# Editing a nanobody against a plant sialate O-acetylesterase domain

The target is a sialate O-acetylesterase domain-containing protein from flowering plants (Mesangiospermae).

Target sequence: MAARLLGMLPTVIFLLAGQSNMGGRGGATKGPWDGVVPPECAPSPRILRLSPDLHWEEAHEPLHAGIDVHNVLGVGPGMAFAHTLLSSSSTSGVIGLVPCAQGGTPIANWSRGTDLYDRMVTRARAATAATGASLGALLWYQGEADTIRREDAEVYAGRMEAMVRDVRRDLHMPDLLVIQVGIATGQGKFVDLVREAQRKVRLPRLRYVDAKGLPIANDYTHLTTPAQVRLGKMLAKAYLSTL

Starting nanobody: QVQLQESGGGLVQAGGSLTLSCAVSGLISSVYTMGWFRQAPGKEREFVAAILVIVDYTYYTDSVKGRFTISRDNAKNTVFLQMNSLKPEDTAVYYCAAPTEADVPFLEDEEHYDYWGQGTQVTVSS

Computed backbone of the complex, before any changes:
């Protein structure tokens, strides 16, 4: 009976994982969120999210509400990503988004056995269990926290490879598409080391989308609302190119 | 509103140890990143250490790595700085600080910390 009141179920599902730029800070830097939702991020009955309580609901900004806790949230790339897929002739169903991001977190806290890794796997399993839909991709935007310490930057590629291999194993999806965002900014000085490490990751079905050059907010770390819309479209293009 | 108060400073011989505490009061549930900074006489205030409470991850400036340890109690209302193998150049006023949000754009830059304690003096004699 619940499905009649809540609309359709997803036909393809996407994990949204990483830190603050995946969680969304568009319009939410140095103050409360400005509440601006571009048309590319508007709610749609064809775009659902997995709630913190593991049920499907209509998605709307801030998409990571209840997931990216203890931060002021704004526009992220997930809604624009979903809208761009719906505009494509290749996509005829319902998009399920699974917010998993947590701001300020280094990649070490996403390795197998950590709370964030376990939460992401749990949410992925819940998302697929009721629908029969498969995961279309893992969208990964993270690395700014790994620019603070040289040792974190130097081992980033190995940690990324291990995390992807472990997620594929734990979800029984050896071919899960992963789209990794190259960071545009950092929380420390080793931005170039992390960016180089991200380019060096070599795994099958791994795609790279470079956020460098996108508009940055006045905190010098987070993408603006227009930049998040552009990033969402870039991620969708990368996904569609694999179909 | 968050209030921070340091304690545990004092005079110690080189090679000795001290534990600094930072008591957090007010909206304790809003504090998810804590930093320690220090200011030596005639110098600018500099970053020492930070802890990301949500993921229990720590950062240290190079000059204190292996000697200082930042930690937090289970109630998450006190942050500690254990200082071992102290040197005269560690002499400074030590401040704890917290941002408004868990997510700090530049963790080592004091401008991104909104709440500050009044400081506690540490003096290391040779």
């Amino acid at each position: 009976m619940a499905a009649r009141l809540l609309g359709m179920l997803p036909t393809v599902i996407f994990l949204l994982a990483g830190q603050s730029n995946m969680g969304g800070r568009g319009g939410a830097t140095k103050g409360p969120w400005d509440g601006v939702v571009p048309p590319e991020c508007a709610p749609s009955p064809r775009i659902l999210r997995l709630s913190p309580d593991l049920h499907w609901e209509e998605a709307h900004e801030p998409l990571h509400a209840g997931i990216d806790v203890h931060n002021v949230l704004g526009v992220g790339p997930g809604m624009a990503f979903a809208h761009t897929l719906l505009s494509s002739s290749s996509t005829s169903g319902v998009i399920g988004l699974v917010p998993c991001a947590q701001g300020g977190t280094p990649i070490a806290n996403w390795s197998r056995g950590t709370d964030l890794y376990d939460r992401m796997v749990t949410r992925a399993r819940a998302a697929t269990a009721a629908t029969g839909a498969s995961l279309g991709a893992l969208l990964w935007y993270q690395g700014e926290a790994d620019t603070i310490r040289r040792e974190d930057a130097e081992v980033y590629a190995g940690r990324m490879e291990a995390m992807v291999r472990d997620v594929r194993r734990d979800l029984h999806m050896p071919d899960l598409l992963v789209i990794q965002v190259g960071i545009a900014t950092g929380q420390g000085k080793f931005v170039d080391l992390v960016r180089e490490a991200q380019r060096k990751v070599r795994l099958p079905r791994l795609r790279y989308v470079d956020a460098k050059g996108l508009p940055i907010a006045n905190d010098y770390t987070h993408l603006t609302t227009p930049a998040q819309v552009r990033l969402g479209k870039m991620l969708a293009k990368a996904y569609l190119s694999t179909l | 509103q968050v209030q921070l108060q340091e304690s545990g400073g004092g005079l110690v011989q080189a090679g000795g140890s001290l534990t600094l505490s930072c008591a957090v009061s007010g909206l304790i549930s809003s504090v998810y990143t804590m930093g320690w900074f220090r200011q030596a006489p005639g110098k600018e205030r500099e970053f020492v250490a930070a802890i990301l409470v949500i993921v229990d991850y720590t950062y240290y400036t190079d000059s204190v790595k292996g000697r200082f340890t930042i930690s937090r109690d289970n109630a998450k209302n006190t942050v500690f700085l254990q200082m071992n193998s102290l040197k005269p150049e560690d002499t400074a006023v030590y401040y704890c600080a917290a941002p408004t949000e868990a997510d700090v754009p530049f963790l080592e830059d004091e401008e991104h910390y909104d709440y500050w304690g009044q400081g506690t003096q540490v003096t290391v004699s040779s």

Numbering runs sequentially along each chain, without an antibody scheme. The binder's CDR3 reaches target R25, H70 to V72, Q187 and D219 to H222. CDR2 meets target N109 and I148 to D152, and joins CDR1 at target H70. All structures and binding effects are computed estimates that await experimental confirmation.

## Step 1: V55I + Y59I

Binder V55 touches target N109, and Y59 lies against target I148 and R149. If V55I + Y59I is introduced, the predicted verdict is severe impairment. No reliable complex emerges, so contacts cannot explain why.

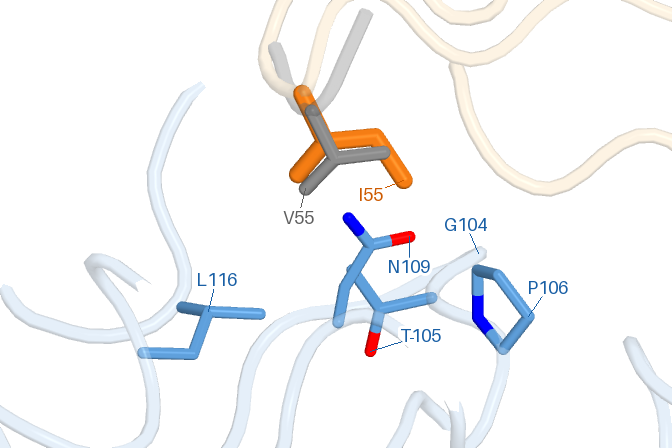
V55I near target N109 and L116, with the old side chain gray, the new orange and target residues blue. These views use one predicted model apiece and draw its polar contacts as dashes; only those that persist from model to model count as bonds in the text.

## Step 2: Y59F + L107P

Binder Y59 and L107 both touch target I148. Y59F + L107P compromises predicted affinity. Both replacements still reach I148, but binder K65 loses its salt bridge to target E151, a possible cause.

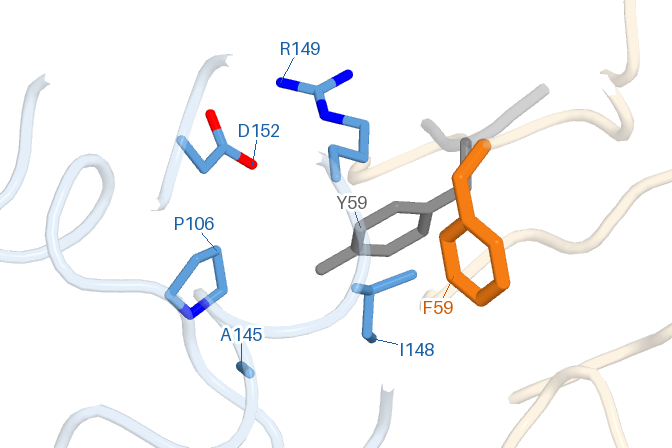
Y59F beside target I148 and R149.

## Step 3: Y59E + P105R

The binder is altered by Y59E + P105R, putting charges where tyrosine meets target I148 and R149 and proline meets target D219 and T221. Its modelled grip is greatly loosened. The binder's placement becomes uncertain; burying charges may be costly.

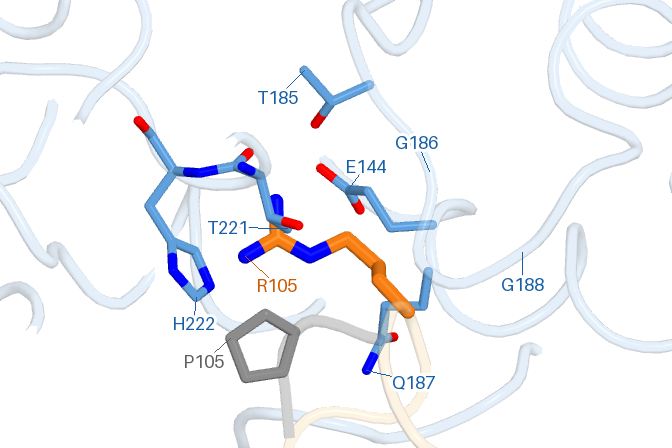
P105R overlaid on the earlier pose, near target Q187 and T221.

## Step 4: Y32K + I54G + E101I + A102P

Binder Y32, I54 and A102 touch target H70, while E101 hydrogen-bonds to target V72. I'd call these edits a heavy loser for predicted binding. No trustworthy pose results, perhaps because so much changes against one target loop.

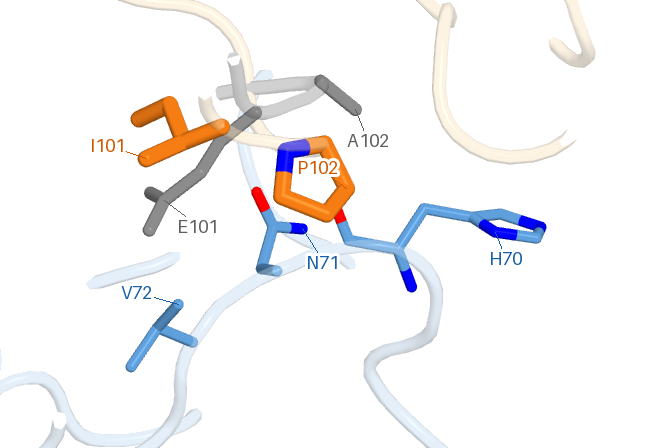
A102P + E101I overlaid on the earlier pose, beside target H70, N71 and V72.

## Step 5: I28T + L107I

Binder I28 has no steady target contact, and L107 rests on target I148. With I28T + L107I, the computed verdict is improvement, and both edits carry forward. T28 makes no steady contact and I107 only grazes I148. Elsewhere, binder D103 gains a hydrogen bond to target Q187 and V55 reaches target L116, though other contacts lapse. The benefit may be indirect.

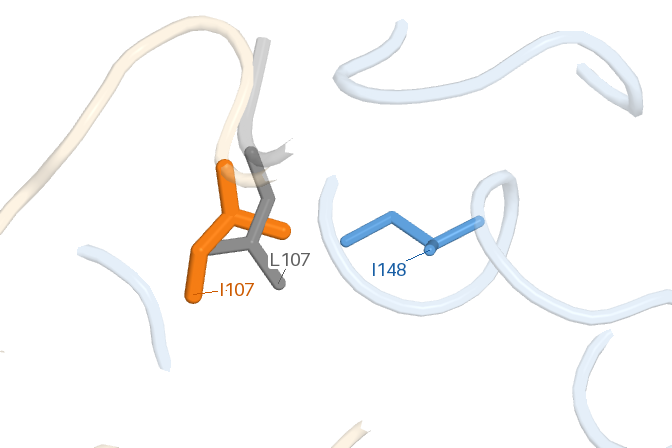
L107I beside target I148.

## Step 6: Y32K + E101I + A102P + F106L

Binder Y32, E101 and A102 line the target's H70 loop, and F106 covers target Q187 and Y220. These edits sharply reduce predicted affinity. K32 still touches H70, but I101 disengages and L106 makes only glancing contact. P102 loses the backbone hydrogen bond with H70, plausibly because proline lacks an amide hydrogen.

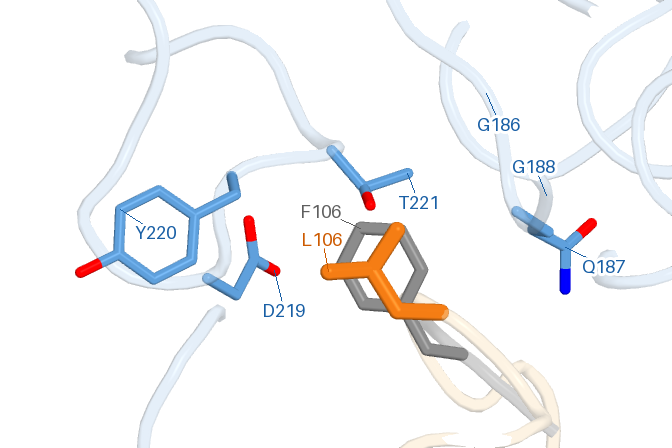
F106L near target Q187 and Y220.

## Step 7: Y32H + D103H

Binder Y32 touches target H70, while D103 forms a salt bridge with target R25 and hydrogen-bonds to target S20 and Q187. With Y32H + D103H, the modelled grip is much loosened. No dependable pose remains; losing the negative charge beside R25 is a likely contributor.

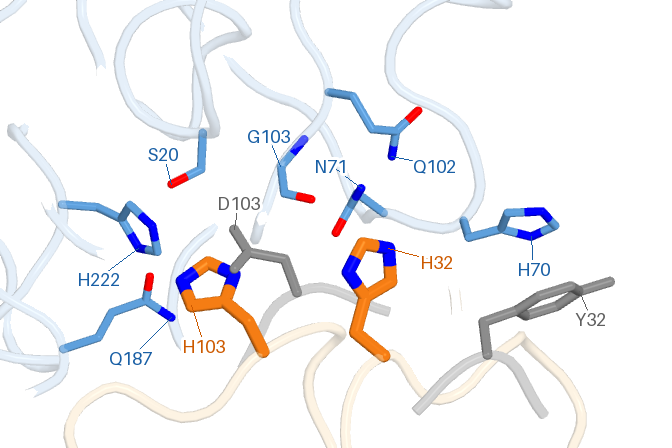
D103H + Y32H near target S20, H70 and Q187.

## Step 8: L52F + V55W + Y59M + V104L

Binder L52 grazes target G104, while V55, Y59 and V104 contact target N109, I148 and Q187, respectively. I'd call this set a major loss for predicted binding. The complex is poorly defined, possibly because the added bulk does not fit.

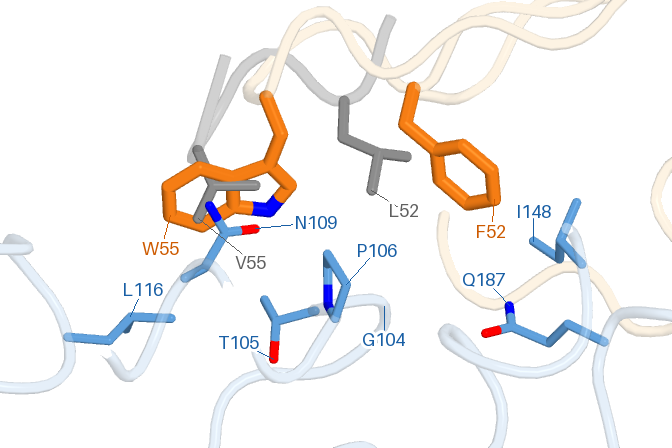
V55W + L52F near target G104, P106 and N109.

## Step 9: L52R + V53I + I54L + H112K

Binder L52 skims target G104 and P106, I54 touches target H70, and V53 and H112 lack steady contacts. If these edits are introduced, the predicted verdict is improvement, so all are kept. R52 hydrogen-bonds to target Q187 and the G104 backbone, L54 retains H70, and I53 and K112 make no steady contact. Arginine's long, polar side chain may help, although its effect is not isolated.

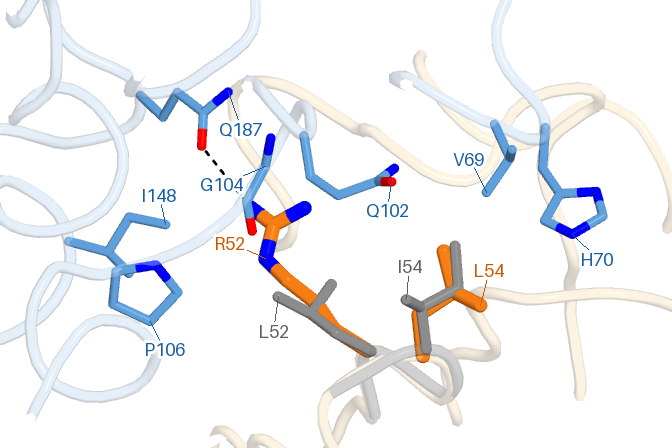
I54L + L52R near target H70, G104 and Q187.

## Step 10: R52M + V55N + Y59V + D103E

Binder R52 bonds to target G104 and Q187, V55 and Y59 touch target N109 and I148, respectively, and D103 pairs with target R25. The combination severely compromises predicted affinity. Without a credible pose, contacts offer no explanation.

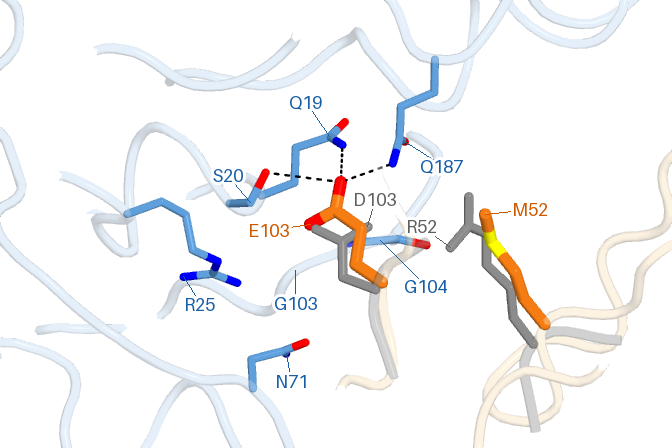
D103E + R52M near target R25, G104 and Q187.

## Step 11: L54P + Y57W + T58S + Y59F

Binder L54 touches target H70, Y57 hydrogen-bonds to target R149 and D152, and T58 and Y59 also border R149. Altering them together greatly loosens the expected grip. The pose is unresolved; proline may distort CDR2, and tryptophan lacks Y57's hydroxyl.

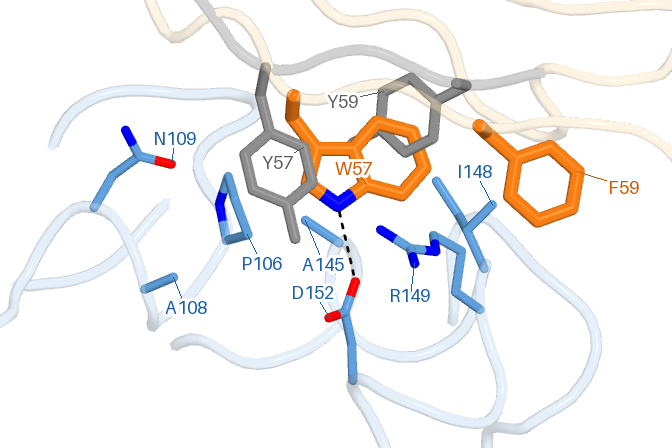
Y57W + Y59F near target I148, R149 and D152.

## Step 12: D103E

Binder D103 sits among target S20, R25, G104 and Q187. I'd call D103E a winner for predicted binding, and it joins the best design so far. Glutamate keeps the salt bridge and trades a hydrogen bond to G104 for one to target H222. Its extra methylene probably positions the same charge better, a benefit that the combination in step 10 did not reveal.

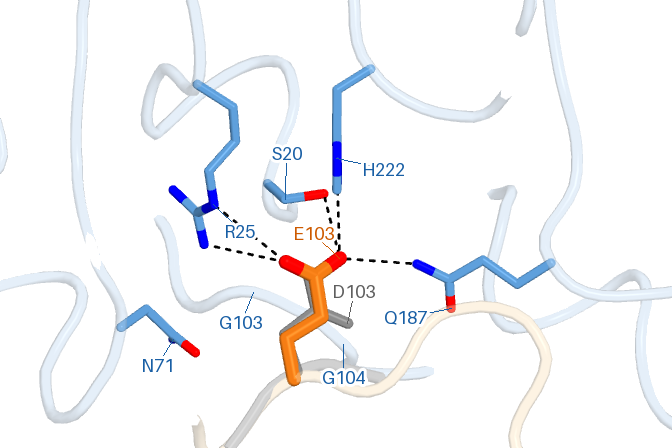
D103E among target S20, R25, Q187 and H222.

## Step 13: Y32P

Binder Y32 leans on target H70. If Y32P is introduced, the computed verdict is essentially no change, and tyrosine stays. Proline also touches H70, suggesting that an aromatic ring is unnecessary here.

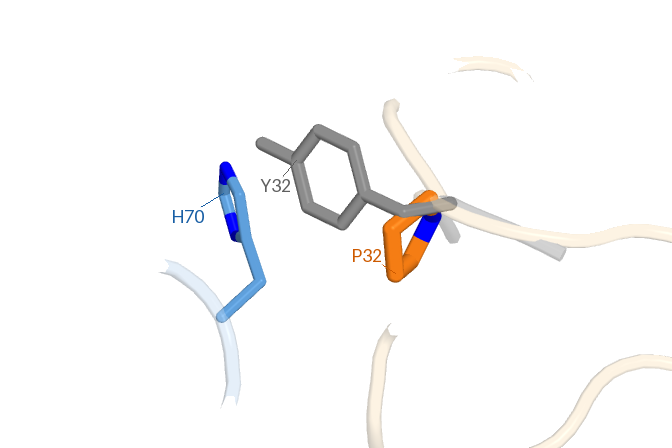
Y32P beside target H70.

## Step 14: Y32F + L54M + Y57R + F106I

Binder Y32 and L54 touch target H70, Y57 bonds to target R149 and D152, and F106 covers target Q187 and Y220. These edits greatly reduce predicted affinity. F32 and M54 retain H70, while I106 only brushes the surface. R57 forms a salt bridge with D152 but approaches target R149 and R159, whose repulsion may outweigh it.

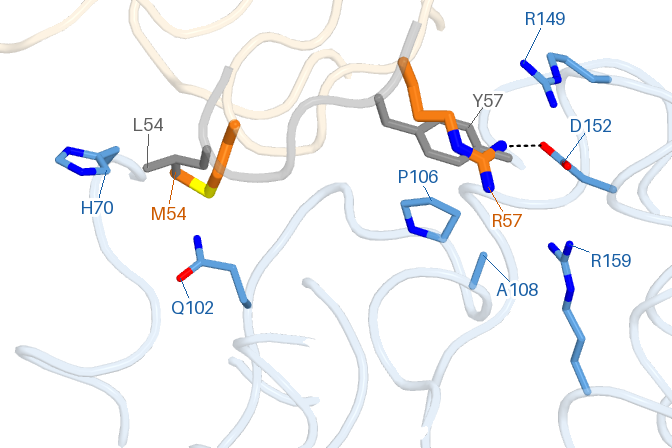
Y57R + L54M near target H70, R149, D152 and R159.

## Step 15: A102I

Binder A102 hydrogen-bonds through its backbone to target H70 and N71. Altered by A102I, the binder has a far looser modelled grip. Isoleucine touches both residues but loses those bonds, and binder L54 leaves H70. The branched side chain probably prevents close backbone approach.

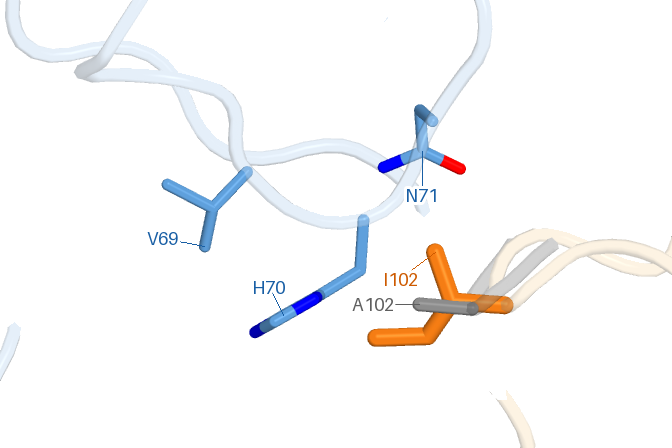
A102I beside target H70 and N71.

## Step 16: F106G

Binder F106 lies against target Q187 and Y220. I'd call F106G about neutral for predicted binding, and phenylalanine stays. Glycine scarcely reaches Q187, but binder R52 regains its bond there and P105 meets target H222. Either the ring contributes little or these contacts compensate.

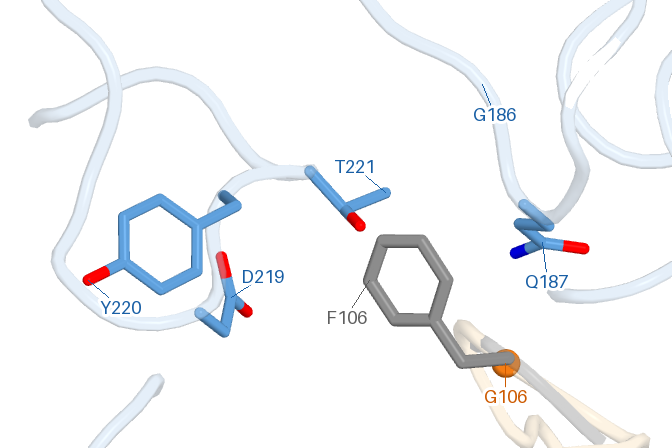
F106G near target Q187 and Y220.

## Step 17: E101Y + I107V

Binder E101 hydrogen-bonds to the target V72 backbone, and I107 touches target I148. With E101Y + I107V, the predicted verdict is severe impairment. Both replacements touch those partners, but the V72 bond disappears, as does binder A102's bond to target N71. A weaker hold on this loop may be responsible.

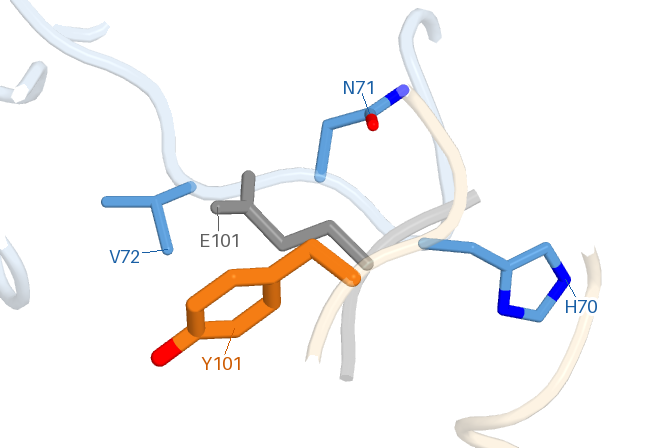
E101Y beside target N71 and V72.

## The resulting design

The best design overall comes from step 12 and carries I28T + L52R + V53I + I54L + D103E + L107I + H112K. It is predicted to bind far better than the start, with a confidently modelled interface.

Final sequence: QVQLQESGGGLVQAGGSLTLSCAVSGLTSSVYTMGWFRQAPGKEREFVAAIRILVDYTYYTDSVKGRFTISRDNAKNTVFLQMNSLKPEDTAVYYCAAPTEAEVPFIEDEEKYDYWGQGTQVTVSS

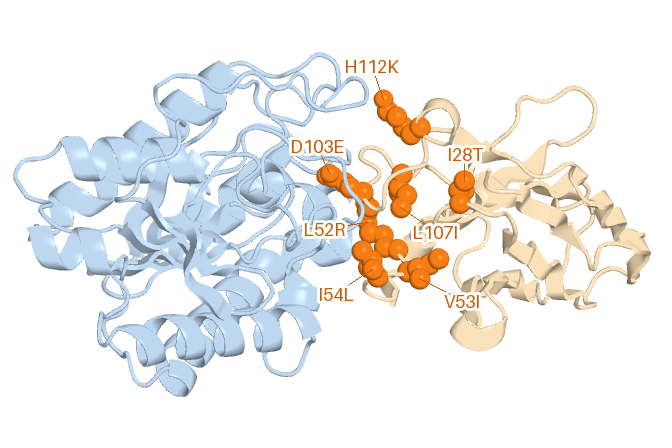
The final complex, with the target pale blue, the binder pale orange and changed side chains as orange spheres.

## What this target wants

The predictions favor an acidic residue at binder position 103, glutamate over aspartate, facing target R25, S20, Q187 and H222. Along the target's H70 loop they favor a small alanine at binder 102, which permits backbone hydrogen bonds.

Combined edits suggest, less firmly, hydrogen-bonding side chains at binder E101, R52 and Y57, with Y59 and I107 covering hydrophobic target I148. Binder positions 32 and 106 each tolerate losing their aromatic ring in a single edit.

The predictions disfavor bulk at binder 102 and, more tentatively, removing the acid at 101 or 103 or placing a positive charge at 57, beside the target's arginines.